A minibinder against a RES domain protein

The target is a RES domain-containing protein from the Bacteroidota/Chlorobiota group.

Target sequence: MEVFRIVKEEYSETLSSSGSANRWNRAGQLVIYTGASRSLSSLELVVHKGAILPTVRYKVLVISIADDDHLVQQIRKDELPYHWRTMAAYSALQKIGSDWYSQQRSLCLKIPSAIVPQEYNYLINTEHPAFIDNVRLVRTENYFWDSRLL

The site spans a helical stretch of the target from S39 to V47, a loop from I115 to E119, and the surroundings of R85 and W145. The binder has 66 residues, with an acidic N-terminal tail followed by three helices.

Starting binder sequence: DDDDDDDDDDDDTEEQRKFRRKLIKSLMRQLIKEDPELKERFESFLEDDDEDDEQFFERFIRQFFQ

Computed backbone of the complex, before any changes:
Amino acid sequence: MEVFRIVKEEYSETLSSSGSANRWNRAGQLVIYTGASRSLSSLELVVHKGAILPTVRYKVLVISIADDDHLVQQIRKDELPYHWRTMAAYSALQKIGSDWYSQQRSLCLKIPSAIVPQEYNYLINTEHPAFIDNVRLVRTENYFWDSRLL
Amino acid sequence: DDDDDDDDDDDDTEEQRKFRRKLIKSLMRQLIKEDPELKERFESFLEDDDEDDEQFFERFIRQFFQ
Repeated sequence: MEVFRIVKEEYSETLSSSGSANRWNRAGQLVIYTGASRSLSSLELVVHKGAILPTVRYKVLVISIADDDHLVQQIRKDELPYHWRTMAAYSALQKIGSDWYSQQRSLCLKIPSAIVPQEYNYLINTEHPAFIDNVRLVRTENYFWDSRLL
Repeated sequence: DDDDDDDDDDDDTEEQRKFRRKLIKSLMRQLIKEDPELKERFESFLEDDDEDDEQFFERFIRQFFQ
């Protein structure tokens, strides 16, 4: 299957993580966040960046994950706190993601999107033994702004 | 750094907040074209209203992340 991540051009040649803490990981945990579509990944980028600069060049990373159900663990929305989308839930979500990461339960964690509930984000544990053989950067694509936004 | 938090963040300006609002609306329109069932979820963000660009972003975050 293919998943999508938008990065600055200078970071587009490798699949790596800085280990910055996020909704589903604690600091030092090397997790790549991806979305199920380019549009979803774009909207997630806007949420996480304080400012989006039209002079900065971005690339879409098209990432292949091997089609093997054993590589993916899904978290269903009914397994989450009612307020799981809120910042008050971050400690609970970080515990779930940290346990998944540290125990290496699967290569990928499939989680619901807070923005588009019919779509999913896919977290990739870059330290999982299955990573090197099952996750591949297929290509990069130029990320284009609609000229009417500029 | 090459993750979601890899930028050197500056304080945003009124122009950057305006650009961000336009971008969010454009992406919501694109998502609705891909899945029309999302129209009801996003329509309140696509209407013109009296809120300023900072209030718009705060409402967007509150709706989906707070």

All structures and binding effects here are computed and would need experimental confirmation.

The first design is R41->Y + Q66->N. Binder R41, in helix 2, hydrogen-bonds to the backbone of target A114 and I115 and lies near the like-charged target R85, while terminal Q66 only grazes the surface. Modeling suggests that the binder gains affinity, and this becomes the current lead. In a shifted pose, Y41 hydrogen-bonds to target R85 and the I115 backbone and rests on V116, P117 and Q118. Trading repulsion for a hydrogen bond probably helps, though N66 may contribute.

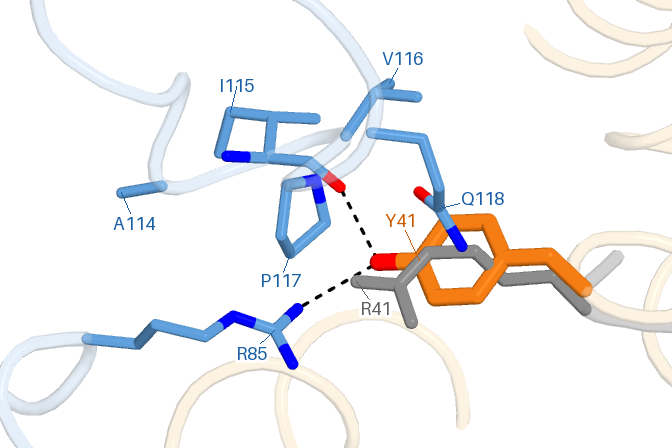
R41->Y beside target R85 and A114 to Q118, with the old side chain gray, the new one orange and target residues blue. Here and below, any dashes link polar atoms that lie close in one sampled model; the text follows the consensus of the predictions, so the two can differ.

Next comes D35->K + L38->F. Binder D35, in a loop, sits near the like-charged target E119, and L38 of helix 2 packs against target V116, Q118 and E119. The pair is predicted to be strongly affinity-reducing. No reliable pose emerges. Lysine should suit a nearby acid, so the bulkier phenylalanine is a suspect, though unproven.

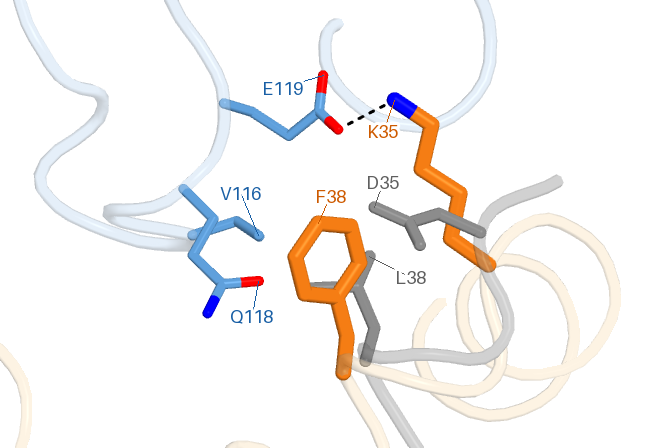
D35->K + L38->F with target V116, Q118 and E119.

L38->F + Y41->L changes both helix 2 residues that lie along the target's I115 loop. Set against the current lead, its predicted affinity comes out far behind. The complex cannot be placed with confidence. Leucine cannot make the tyrosine's hydrogen bonds, and phenylalanine may again fit poorly.

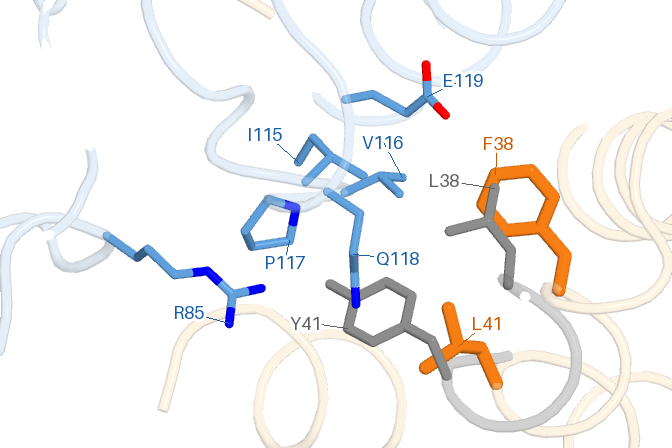
L38->F + Y41->L with target R85 and I115 to E119.

L31->K replaces a helix 1 leucine that rests on target S39, L40 and L43. The result is a predicted loss of affinity. K31 gains a hydrogen bond to target S39 and a salt bridge to E119, but leaves L40 and L43. The polar links apparently do not repay the lost hydrophobic packing.

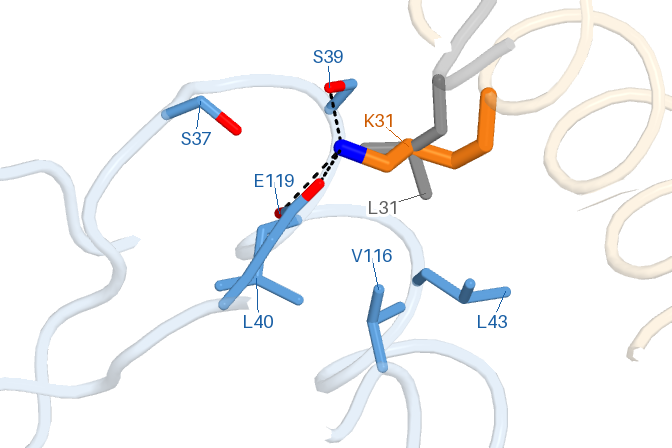
L31->K with target S39, L40, L43 and E119.

F65->V + N66->S alters the binder's C-terminus, where F65 lies on target M87 and N66 brushes H83 and T86. Modeling suggests that affinity is roughly retained, and the current lead stands. Neither new residue holds a steady contact, while binder F60 picks up target I115. The original end contacts seem dispensable in this pose.

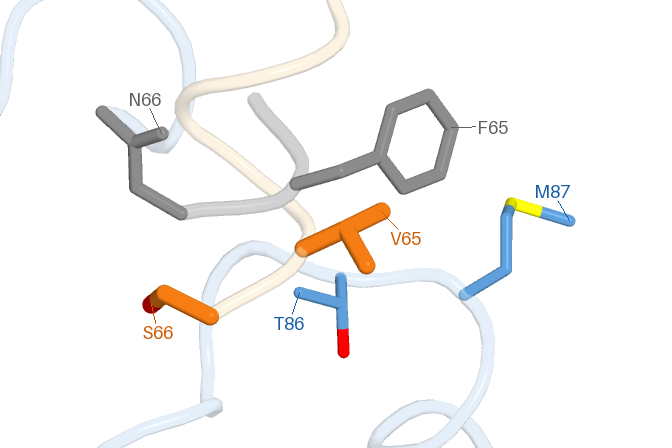
F65->V + N66->S with target T86 and M87.

Y41->F removes the hydroxyl from the residue that hydrogen-bonds to target R85 and the I115 backbone. This is predicted to be an affinity-reducing mutation. The ring still covers target I115 to Q118, but the hydrogen bonds are gone, which suggests that the hydroxyl matters in its own right.

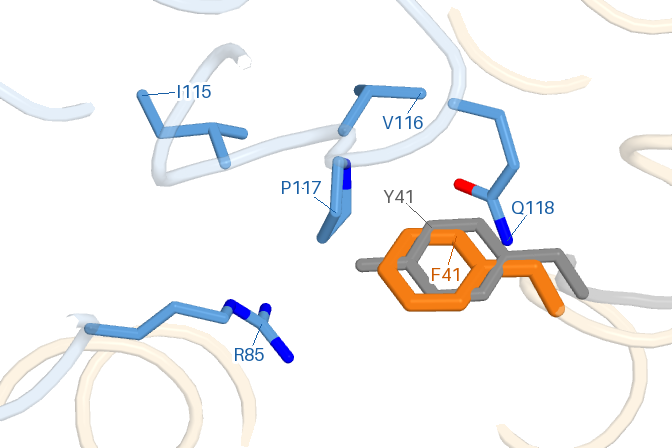
Y41->F with target R85 and I115 to Q118.

F19->I + L31->Y changes two helix 1 residues. F19 contacts target P54, W145, L149 and L150, and L31 contacts S39, L40 and L43. Computed affinity falls far behind the current lead. The pose shifts, I19 only skims target L149, and both Y31 and binder I24 lack contact with target L43. Poorer packing at either end of the helix could be responsible.

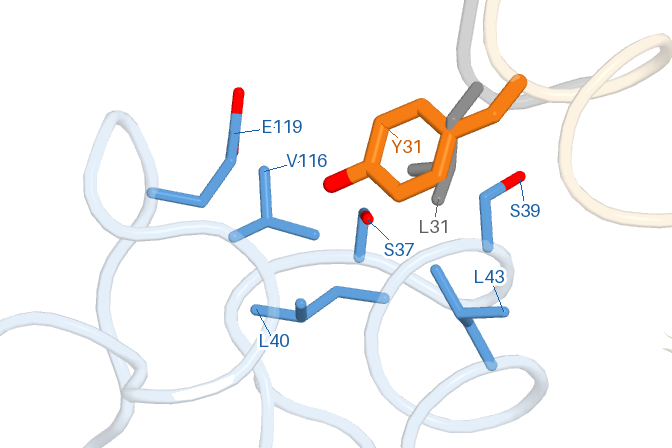
L31->Y with target S39, L40, L43 and E119.

In D10->I + L23->K, binder D10 is a tail residue that grazes target K49, while L23 of helix 1 nestles against target V46, W145 and L149. A large affinity loss is predicted. The model finds no dependable pose, plausibly because a charge is costly in that hydrophobic patch, although the tail mutation is not tested separately.

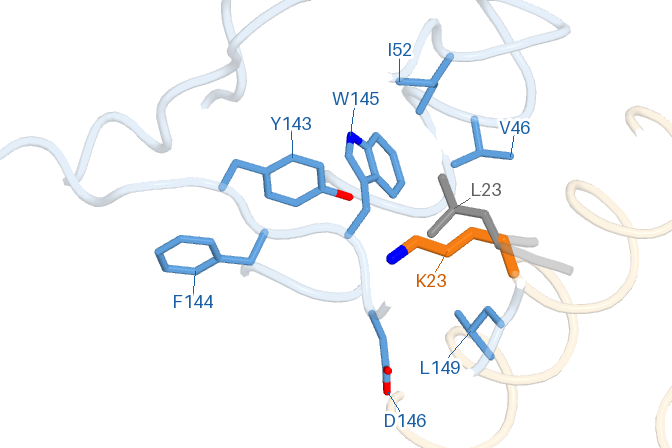
L23->K with target V46, W145 and L149.

L38->N puts a polar residue of similar size in place of the leucine on target V116, Q118 and E119. Modeling suggests that the binder loses much of its affinity. N38 hydrogen-bonds to target Q118 and E119 but gives up V116, and binder L31 loses target L43. Nonpolar contact appears to be worth more here than hydrogen bonds.

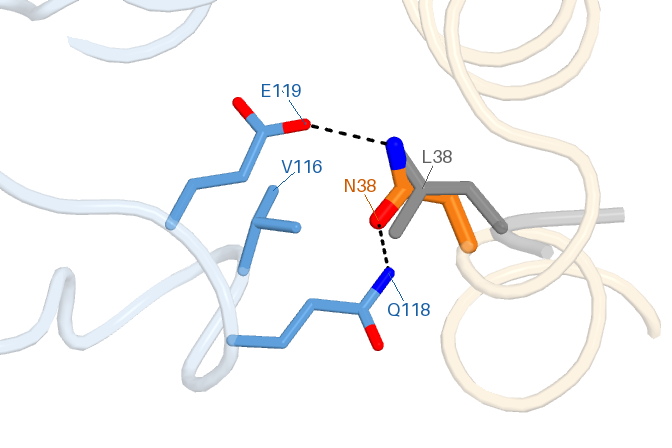
L38->N with target V116, Q118 and E119.

F19->D + Y41->S removes two aromatic rings, one by target W145 and L149, the other by target R85 and P117. The combination is predicted to be sharply affinity-reducing. It yields no credible pose. Aspartate is a poor match for a nonpolar surface, and serine is probably too short to put its hydroxyl where tyrosine does.

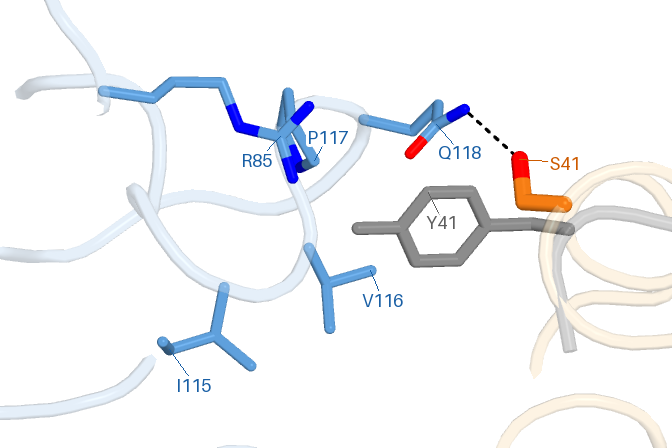
Y41->S with target R85 and I115 to Q118.

L23->P + E34->P + F65->I replaces binder residues that pack on target V46 and W145, hydrogen-bond to S39, and touch M87, respectively. Its predicted affinity trails the current lead by a wide margin. The pose is left uncertain. Proline lacks a backbone NH, so two of them are likely to disrupt helix 1.

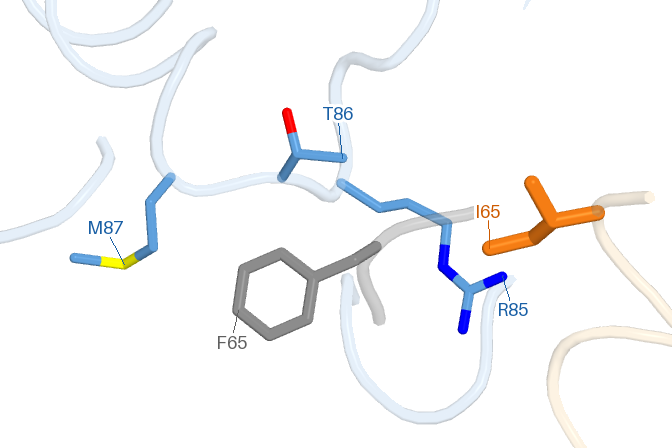
F65->I with target R85, T86 and M87, the variant laid onto the earlier design's pose.

D12->E lengthens an acidic tail residue that only brushes target K49 and G50. It brings a predicted affinity gain and becomes the current lead. E12 now packs against target K49. The extra methylene probably gives it reach toward this positive residue, though no salt bridge is seen.

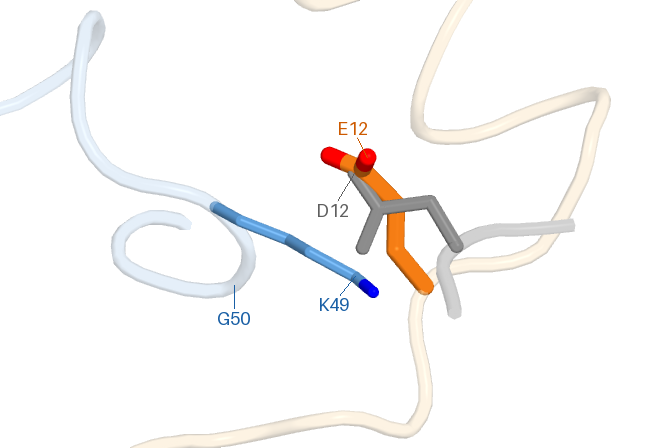
D12->E with target K49 and G50.

L38->K + Q63->E changes the leucine on target V116, Q118 and E119, and a helix 3 glutamine at the fringe of target R85. Modeling suggests a steep drop in affinity. K38 forms a salt bridge with target E119 and still touches V116, while E63 stays marginal. Binder R20 loses its hold on target V47 and K49, and binder I24 loses L43. A charge at position 38 may unsettle the wider interface.

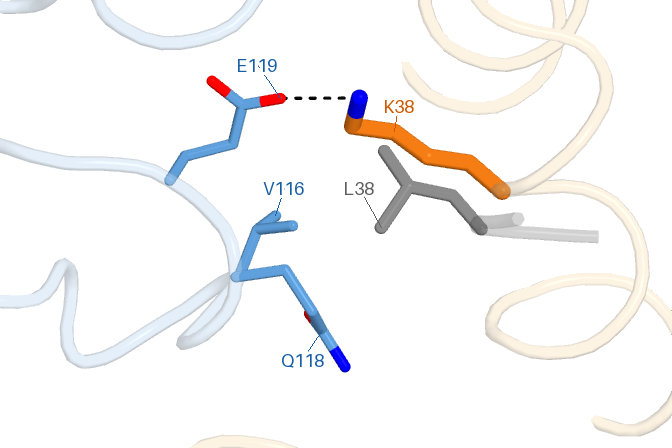
L38->K with target V116, Q118 and E119.

In D4->F + Q16->I + K22->R, binder D4 has no stable partner, Q16 grazes target P54 and K22 leans on target L149. The set is predicted to be affinity-reducing. F4 stays unengaged, I16 reaches target L53, and R22 keeps L149. Binder E12 and R20 both leave target K49, and R20 loses its hydrogen bond to the V47 backbone, which may outweigh the new packing.

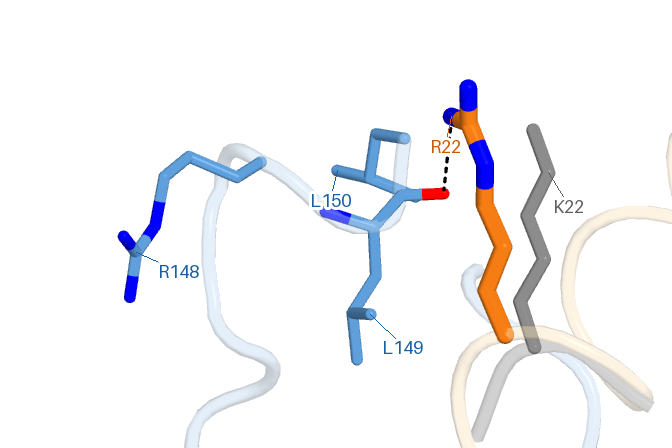
K22->R with target R148, L149 and L150.

R20->Q + L23->M + L31->F reworks helix 1. R20 hydrogen-bonds to the backbone of target V46 and V47, L23 lies on V46, W145 and L149, and L31 on S39, L40 and L43. Against the current lead, computed affinity comes out far behind. With no trustworthy pose, the effects of losing the arginine and reshaping the leucines cannot be separated.

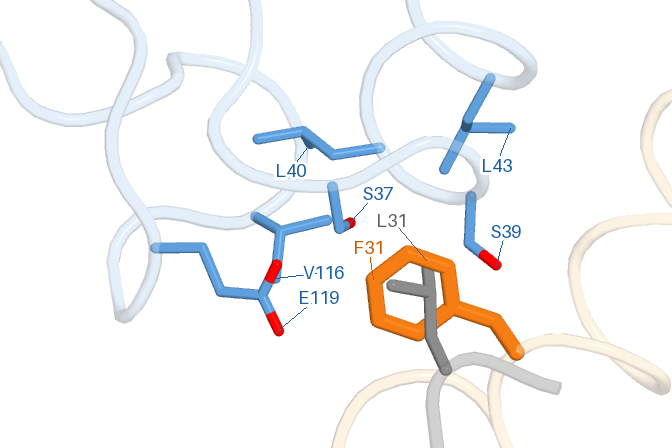
L31->F with target S39, L40, L43 and E119.

F19->L + F60->V + F65->L makes three phenylalanines smaller. F19 touches target W145, L149 and L150, F60 in helix 3 touches V47, and F65 now touches V47, H48 and I115. The outcome is a large predicted gain, making this the current lead. The pose shifts, with L19 on target D146, V60 on V47, and L65 on V47 and H48. The backbone of binder Q63 now hydrogen-bonds to target R85, and that of N66 to the M87 backbone. Smaller side chains may let the C-terminal end settle, but no single mutation can be credited.

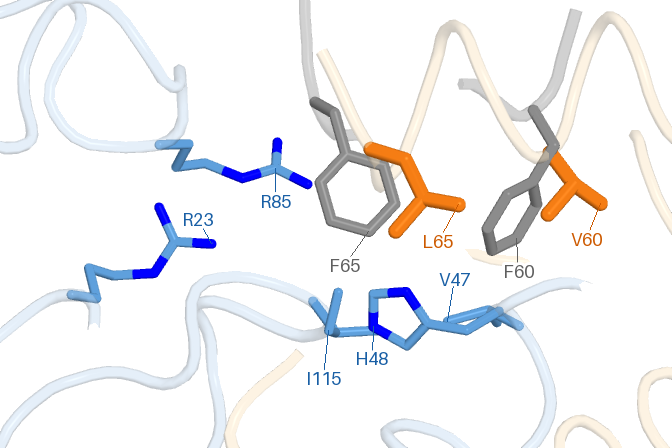
F60->V + F65->L with target V47, H48, R85 and I115.

D1->H + D4->E + L38->F changes binder D1, whose backbone hydrogen-bonds to target N22, the unengaged D4, and the leucine on target V116, Q118 and E119. Modeling suggests that the binder loses affinity heavily. The pose moves, H1 meets target Y11, E4 stays free, F38 lacks Q118, and binder L23 loses target V46. The ring at position 38 is again suspect, though it is never tested alone.

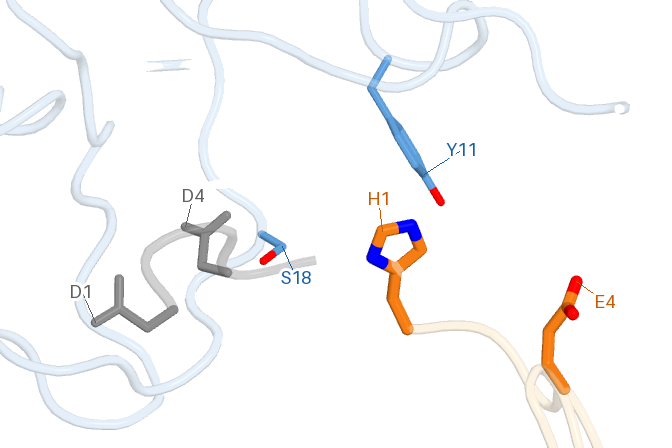
D1->H + D4->E with target Y11 and S18, the old binder laid onto the new pose.

The best design overall carries D12->E + F19->L + R41->Y + F60->V + F65->L + Q66->N. Its interface is modeled with confidence, and its predicted affinity is far above that of the starting binder.

Final binder sequence: DDDDDDDDDDDETEEQRKLRRKLIKSLMRQLIKEDPELKEYFESFLEDDDEDDEQFFERVIRQFLN

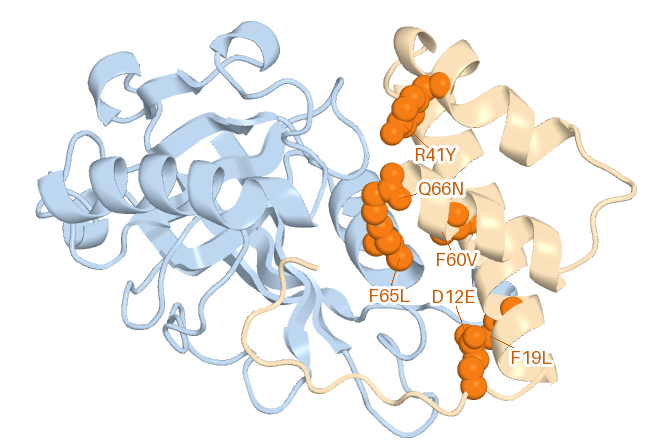
The final complex, target pale blue and binder pale orange, with side chains that differ from the start as orange spheres.

The predictions favor a binder whose helix 1 lays aliphatic side chains, L23, I24, L27 and L31, along target L40, L43, V46 and W145, with binder R20 bonding to the backbone of target V46 and V47. In helix 2 they favor leucine at 38 against target V116, and tyrosine at 41, whose hydrogen bonds reach target R85 and I115. Glutamate at binder position 12 suits target K49, and moderate-sized nonpolar residues at 19, 60 and 65 do well as a set.

The predictions disfavor trading the leucines at binder positions 31 and 38 for polar or charged residues, even when hydrogen bonds or salt bridges result, and they disfavor losing the hydroxyl at 41. Aromatic rings at 31 or 38, lysine at 23 and prolines in helix 1 also look best avoided, though that evidence comes only from combined mutations.